Scientist: How does a binder grip a site made largely of loops, where hydrophobic side chains lie among charges and exposed backbone? That is the problem posed by this SnoaL-like domain-containing protein from Muriicola.

The target is: METIEHVITLEKEALNQWSKANPLGYGIHAHKDQIYFDNLGAQDQIEGKEKIGEYVKETFAQLQPHNYELVGLKARQYGDVVILSYRYHPTMPDGSPSAQWAATVVYALIDSKWQLVHASWVMLKPPGMG

The starting minibinder, of 83 residues, is: GARRLADLTPPQRAMAELFERFSPSDQRRMRRVLRRNGLDPDTGPFTLEDLERAAARDTDPLARFLVWIYRVIERKYERIARQ

Predicted complex (target, then binder):
């Protein structure tokens, strides 16, 4: 309970930074050797926090402040690993449509800290009416 | 039909593959936005310039999304080419 809630808090801290239009903020808890996948420009995966940050900053340079909802959040703990799965539903302040995503993220306990070691982000719906 | 594979650059081919992964209704909406901007999705590949012209005229967020995703994919292939 405490471990899963702690990891969920860490993920929400990172998402809160992202939602304030800080593209590098999603990586605040990332391990230096994180692996990142998305179904857009990172289909071949990107390894390393620094390279992921470069990709994300360039790709999402137009990121705007927004609110979000986590839908269908599930968490599983397997020893020193916690897997989170959820859908990310942003809501723009002016009500305009935005893309919807599915995410699977993995945290591991490394050096007495829970760190993001893997993130997979899939765009499910493009921006616009569903 | 069109000679799509022979005319597609690697980024254009990747765009087509991504497009096929969206739902049929999302695909129909994207085709509609393209067609009303004079771009026939069935007869040929689009350049980034074609998409930019559409986004300059069309307020549907899909028009700007198509420009954005083309650039994301194009940058992927630029990174690969540097290796």
């Amino acid at each position: 309970m405490e471990t899963i809630e702690h990891v969920i808090t860490l993920e929400k801290e990172a998402l809160n930074q992202w939602s304030k239009a800080n593209p590098l903020g999603y990586g605040i808890h990332a391990h230096k050797d994180q692996i990142y996948f998305d179904n857009l420009g990172a289909q071949d995966q990107i390894e390393g926090k620094e390279k992921i940050g470069e990709y994300v900053k360039e790709t999402f340079a137009q990121l705007q402040p927004h609110n979000y909802e986590l839908v269908g959040l599930k968490a599983r703990q397997y020893g020193d690993v916690v897997i989170l799965s959820y859908r990310y539903h942003p809501t723009m302040p002016d009500g305009s449509p935005s893309a919807q995503w599915a995410a699977t993220v993995v945290y591991a306990l490394i050096d007495s800290k829970w760190q993001l070691v893997h993130a997979s982000w899939v765009m499910l719906k493009p921006p616009g009416m569903g | 039909g069109a000679r799509r594979l022979a005319d597609l650059t690697p980024p254009q081919r990747a765009m087509a593959e991504l497009f096929e992964r969206f739902s049929p209704s999302d695909q129909r909406r994207m085709r509609r936005v393209l067609r009303r901007n004079g771009l026939d999705p069935d007869t040929g590949p689009f350049t980034l310039e074609d998409l930019e012209r559409a986004a300059a005229r069309d307020t549907d967020p899909l028009a700007r999304f198509l420009v954005w995703i083309y650039r994301v994919i194009e940058r992927k292939y630029e990174r690969i080419a540097r290796q």

Colleague: Every structure and binding verdict here comes from computation rather than experiment. The binder's helix 4 lies across target L40, T59, F60 and M123, while helix 2 and a nearby loop meet the target's tail around P126. Each variant is compared with the baseline, the best design so far.

Scientist: Binder F22, in that loop, rests against target M123, L124 and P126. Can I order F22M without worrying about losing binding?

Colleague: No, predicted binding drops sharply. The variant has no reliable placement on the target, so its contacts are unknown. Perhaps a flexible methionine cannot replace the broad, rigid ring.

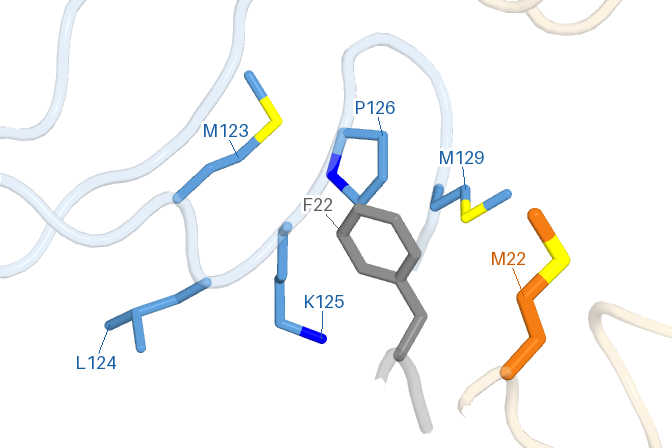
F22M is shown near target M123 to P126, with the old side chain gray, the new one orange and target residues blue. These views use one predicted model apiece and draw its polar contacts as dashes; the text counts only contacts that most of the models share.

Scientist: Binder D26, on helix 2, forms a salt bridge with target K125 and touches P126. Tell me whether D26E leaves binding better or worse.

Colleague: Far worse, by prediction, and the binding arrangement becomes uncertain. The charge is unchanged, so the extra methylene may put the carboxylate out of position.

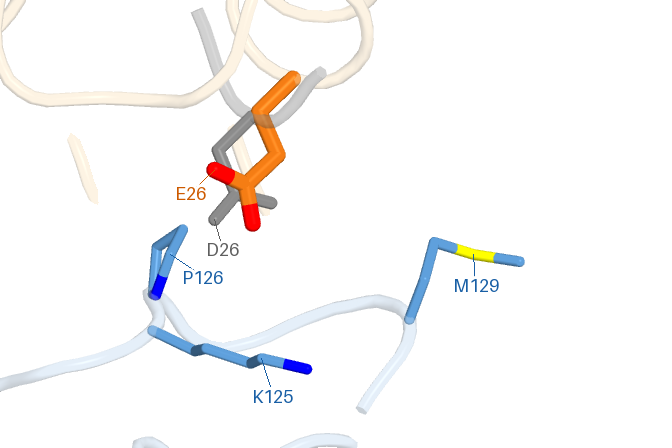
D26E is shown beside target K125, P126 and M129.

Scientist: Binder L62, on helix 4, also touches target P126. Is the L62M variant a weaker or stronger partner?

Colleague: Much weaker, the predictions suggest, with no dependable pose. Leucine's branched shape may suit the proline better than a straight chain does.

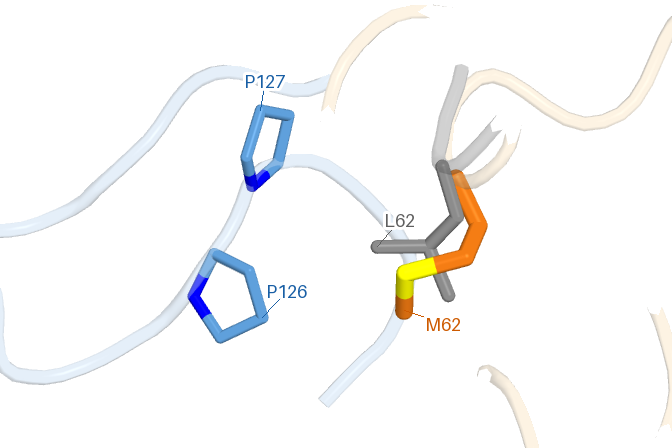
L62M is overlaid on the earlier design's pose, near target P126 and P127.

Scientist: Back to binder F22 and its contacts with target M123, L124 and P126. True or false: F22L strengthens binding.

Colleague: False; predicted binding gets weaker. L22 keeps no consistent contact, and binder D26 and L62 both lose touch with target P126. Leucine seems too small to stand in for the ring, which may also steady its neighbors.

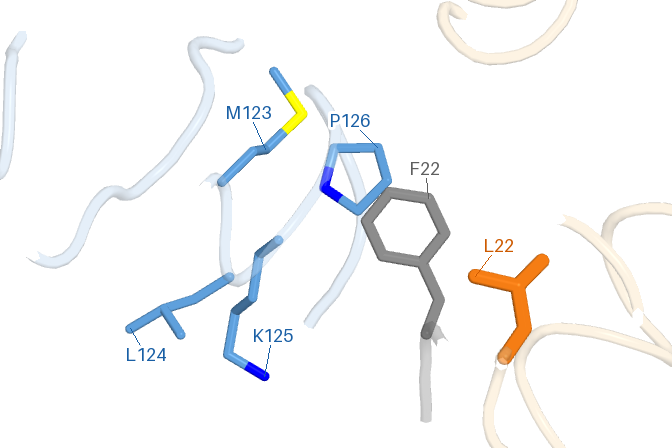
F22L is shown with target M123, L124, K125 and P126.

Scientist: Binder R75, on helix 4, lies against target E58 and forms a salt bridge with it. Does R75F bind more tightly than the baseline?

Colleague: No; modelled binding is weaker. F75 finds no lasting partner, and binder R79 loses contact with target Y55. A neutral ring probably cannot make up for the lost charge pair.

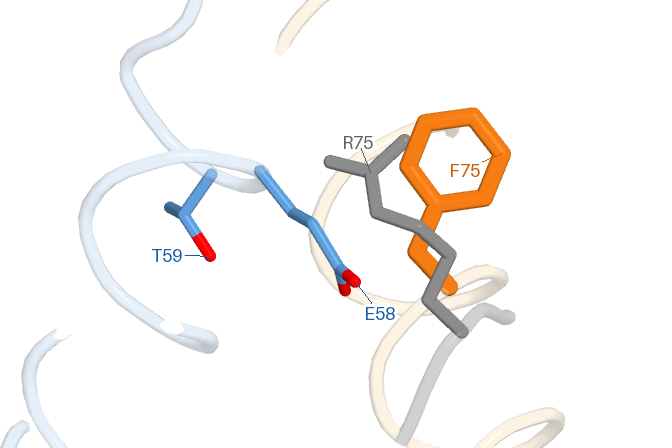
R75F is shown near target E58 and T59.

Scientist: Binder M30, on helix 2, touches target P126. How does M30I look for binding?

Colleague: Promising: predicted binding improves, and this becomes the baseline. Yet I30 has no persistent target contact, so the contacts don't explain the gain. It might improve the binder's own packing.

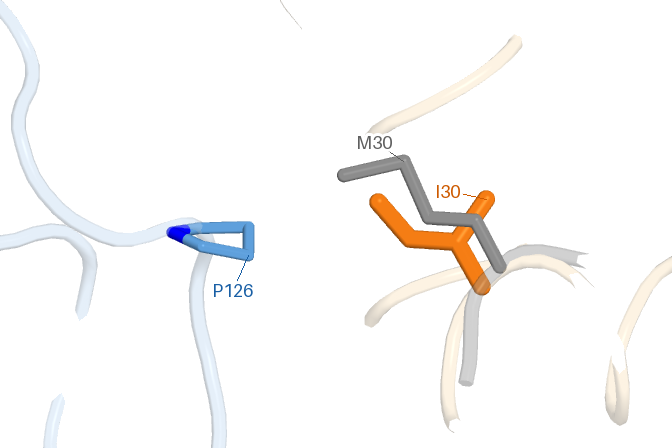
M30I is shown with target P126.

Scientist: Binder K76, on helix 4, touches target G41 and forms a salt bridge with D44. Can I order K76H without losing binding?

Colleague: Yes, binding is expected to hold about steady, though the baseline keeps lysine. H76 touches both target residues and hydrogen-bonds to the G41 backbone, which may offset the missing salt bridge.

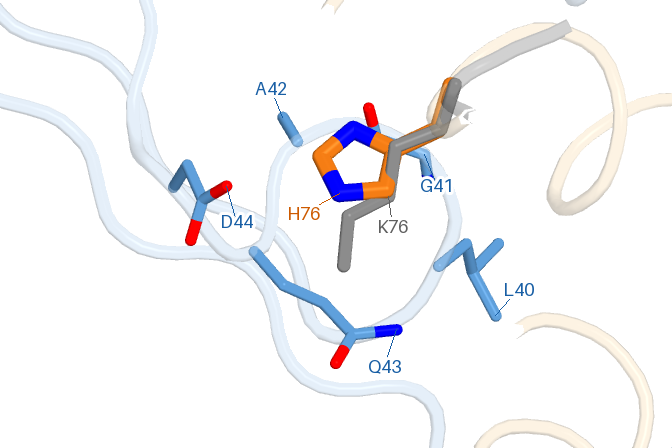
K76H is shown beside target L40 through D44.

Scientist: Binder W68, on helix 4, contacts target L40, T59, F60 and M123, and hydrogen-bonds to the T59 backbone. Tell me whether W68I is better or worse than the baseline.

Colleague: Far worse in predicted binding, with no trustworthy pose. Isoleucine has neither the indole's wide surface nor its hydrogen-bond donor, so it probably cannot span these separate stretches of the target.

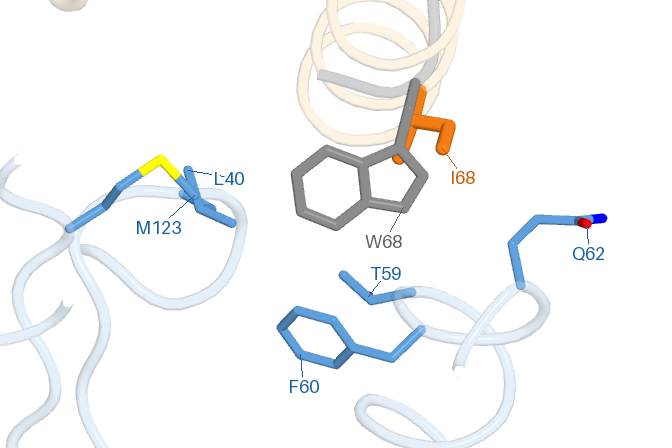
W68I is shown among target L40, T59, F60, Q62 and M123.

Scientist: Binder L34, on helix 2, has no regular contact with the target. Is the L34Y variant a weaker or stronger partner?

Colleague: Stronger, as modelled, so L34Y joins M30I in the baseline. Y34 makes no regular contact either, and binder K76 loses its salt bridge to target D44. The contacts leave this gain unexplained; an effect on the binder's fold is one possibility.

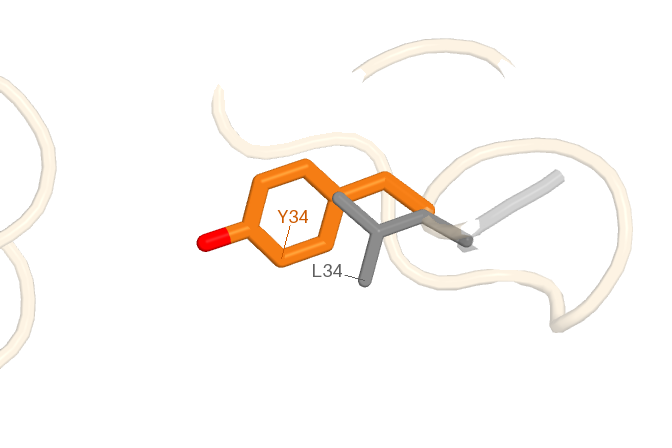
L34Y is shown with no target residue close enough to draw.

Scientist: In this baseline, binder F22 still meets target M123, L124 and P126. True or false: F22M strengthens binding here.

Colleague: False; computed binding is again far weaker, and the pose is uncertain. The helix 2 substitutions apparently do not relieve the need for that ring.

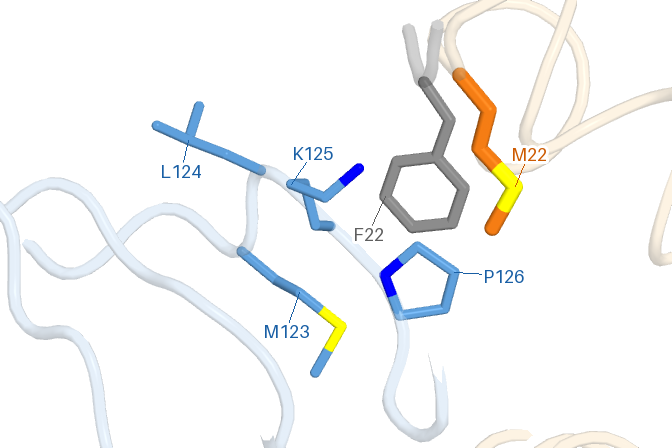
F22M is overlaid on the earlier design's pose, near target M123 to P126.

Scientist: Binder R75 still pairs with target E58. Does the R75K variant bind more tightly?

Colleague: No, predicted binding is essentially unchanged, and arginine stays. Lysine preserves both the contact and the salt bridge. Taken with R75F, this suggests that a positive charge on a long side chain is what counts.

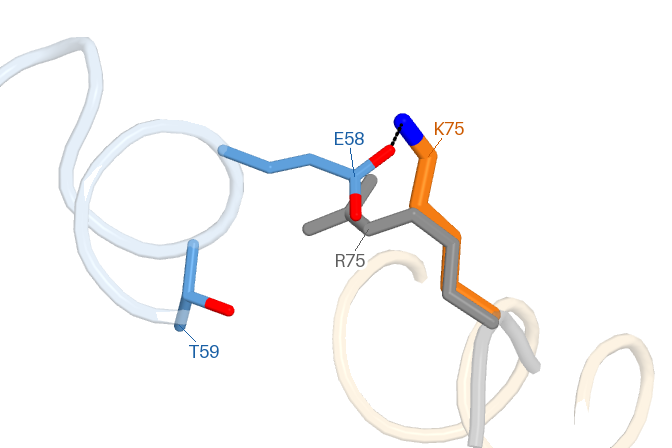
R75K is shown near target E58 and T59.

Scientist: Binder I69, on helix 4, sits against target L40. How does I69L look?

Colleague: Poor; modelled binding deteriorates. L69 only grazes L40. The two side chains are isomers, so moving the branch probably loosens the fit.

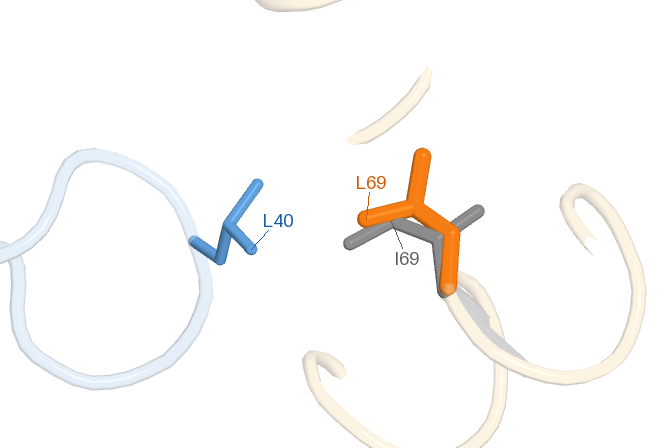
I69L is shown beside target L40.

Scientist: Binder R28, on helix 2, has no consistent target contact, while I73, on helix 4, just brushes target L40. Can I order R28E with I73Y without losing binding?

Colleague: Yes, binding is predicted to improve, and both enter the baseline. Y73 lies against L40 and hydrogen-bonds to the backbone of target N39, while E28 has no steady partner. Binder R29 gains a hydrogen bond to the target's M129 backbone and contact with G130, and binder K76 gains a hydrogen bond to target Q43. Tyrosine's ring and hydroxyl plausibly suit this loop, but neither substitution is tested alone, so the credit belongs to the pair.

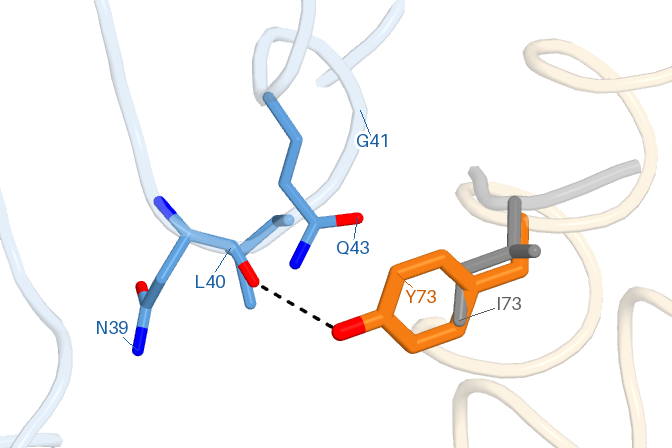
I73Y is shown with target N39, L40, G41 and Q43.

Scientist: Binder L18, on helix 1, touches target L40. Binder R29, on helix 2, hydrogen-bonds to the backbone of target P127, G128 and M129, and lies along G128 to G130. Tell me whether L18F with R29A leaves binding better or worse.

Colleague: Far worse, by prediction. F18 reaches target N39, L40 and M123, and binder P61 meets target M129, but A29 has no hold on the tail. Binder V72 also loses target T59, and binder K76 its bond to Q43. Losing arginine's backbone bonds is a plausible cause, though the bulkier F18 could also shift the interface.

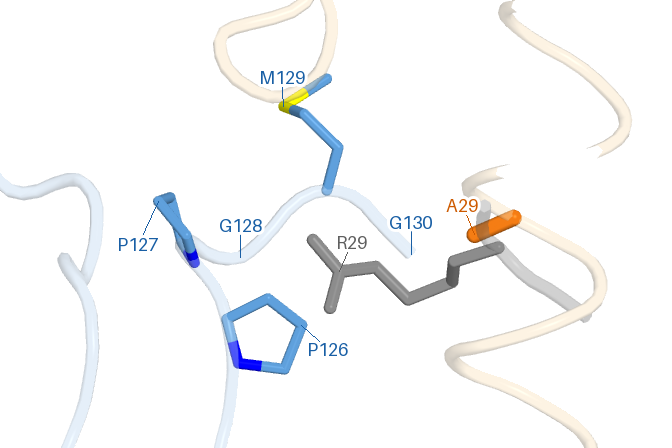
R29A is shown alongside target P126 through G130.

Scientist: Binder D26 still pairs with target K125 and touches P126. Is the D26M variant a weaker or stronger partner?

Colleague: Much weaker, as computed. M26 touches target P126 and M129, and binder P61 reaches target P97, but the salt bridge is gone and binder F22 loses target M123, L124 and K125. Since glutamate also fares badly, this position probably needs both aspartate's charge and its short reach.

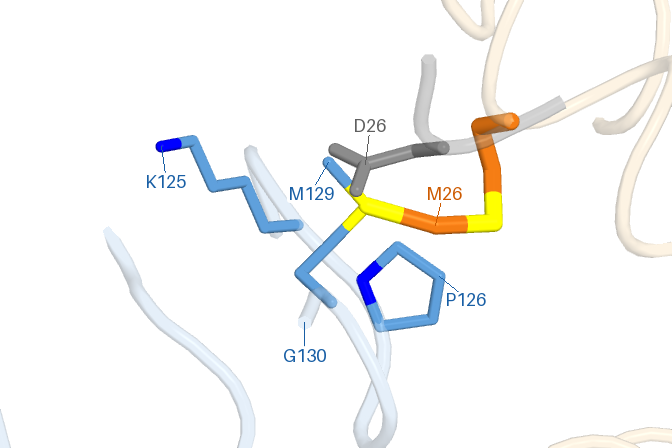
D26M is shown with target K125, P126, M129 and G130.

Scientist: Binder R21, on helix 1, makes no sustained target contact. True or false: R21Q strengthens binding.

Colleague: False; predicted binding is essentially unchanged, so R21 stays. Q21 hydrogen-bonds to target N39, but that bond may do little more than replace bonds to water.

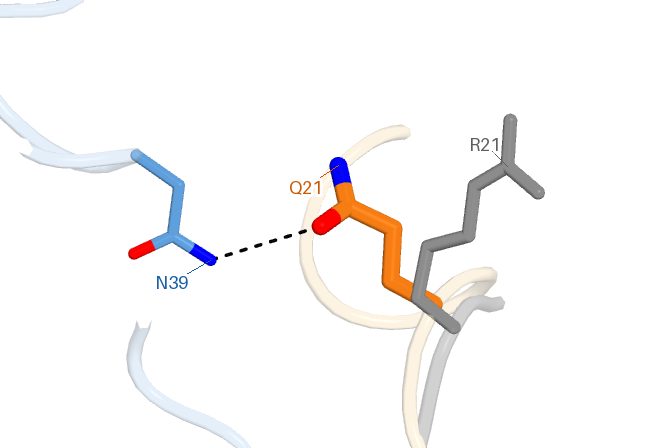
R21Q is shown beside target N39.

Scientist: Which design comes out best overall?

Colleague: The one carrying R28E, M30I, L34Y and I73Y. Its predicted binding is far better than the starting design's, and its interface is modelled with confidence.

Its sequence is: GARRLADLTPPQRAMAELFERFSPSDQERIRRVYRRNGLDPDTGPFTLEDLERAAARDTDPLARFLVWIYRVYERKYERIARQ

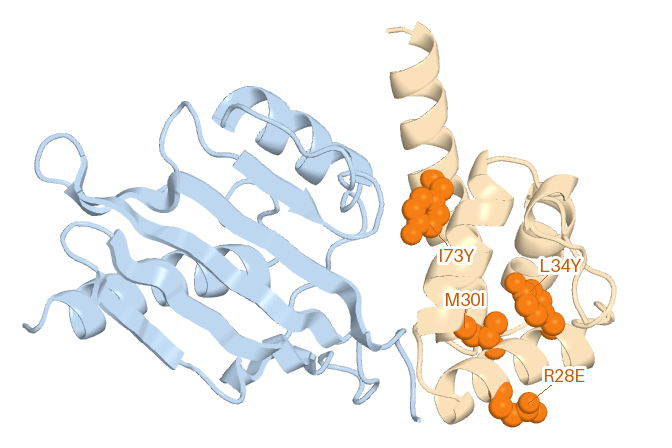
The whole final complex is shown with the target pale blue, the binder pale orange and the side chains that differ from the start as orange spheres.

Scientist: So what does this target want from a binder?

Colleague: The predictions favor closely fitted hydrophobic side chains around target L40 and P126, flanked by polar contacts. At the target's tail, that means an aromatic ring at binder position 22, a branched leucine at 62 beside F65, and a short acid at 26 for target K125. Binder R29 probably helps by bonding to the tail's backbone, though its removal is never tested alone.

Around target L40, they favor the binder's broad W68 and beta-branched I69, with L18 and V72 also in contact, and Y73 in combination with E28. Binder position 75 suits arginine or lysine opposite target E58, while 76 tolerates histidine and 21 glutamine. Away from direct contact, binder I30 and Y34 are preferred.

The predictions argue against replacing the rings at binder 22 and 68 with aliphatic chains, removing the charges at 26 and 75, or assuming that conservative substitutions such as D26E, L62M and I69L are harmless.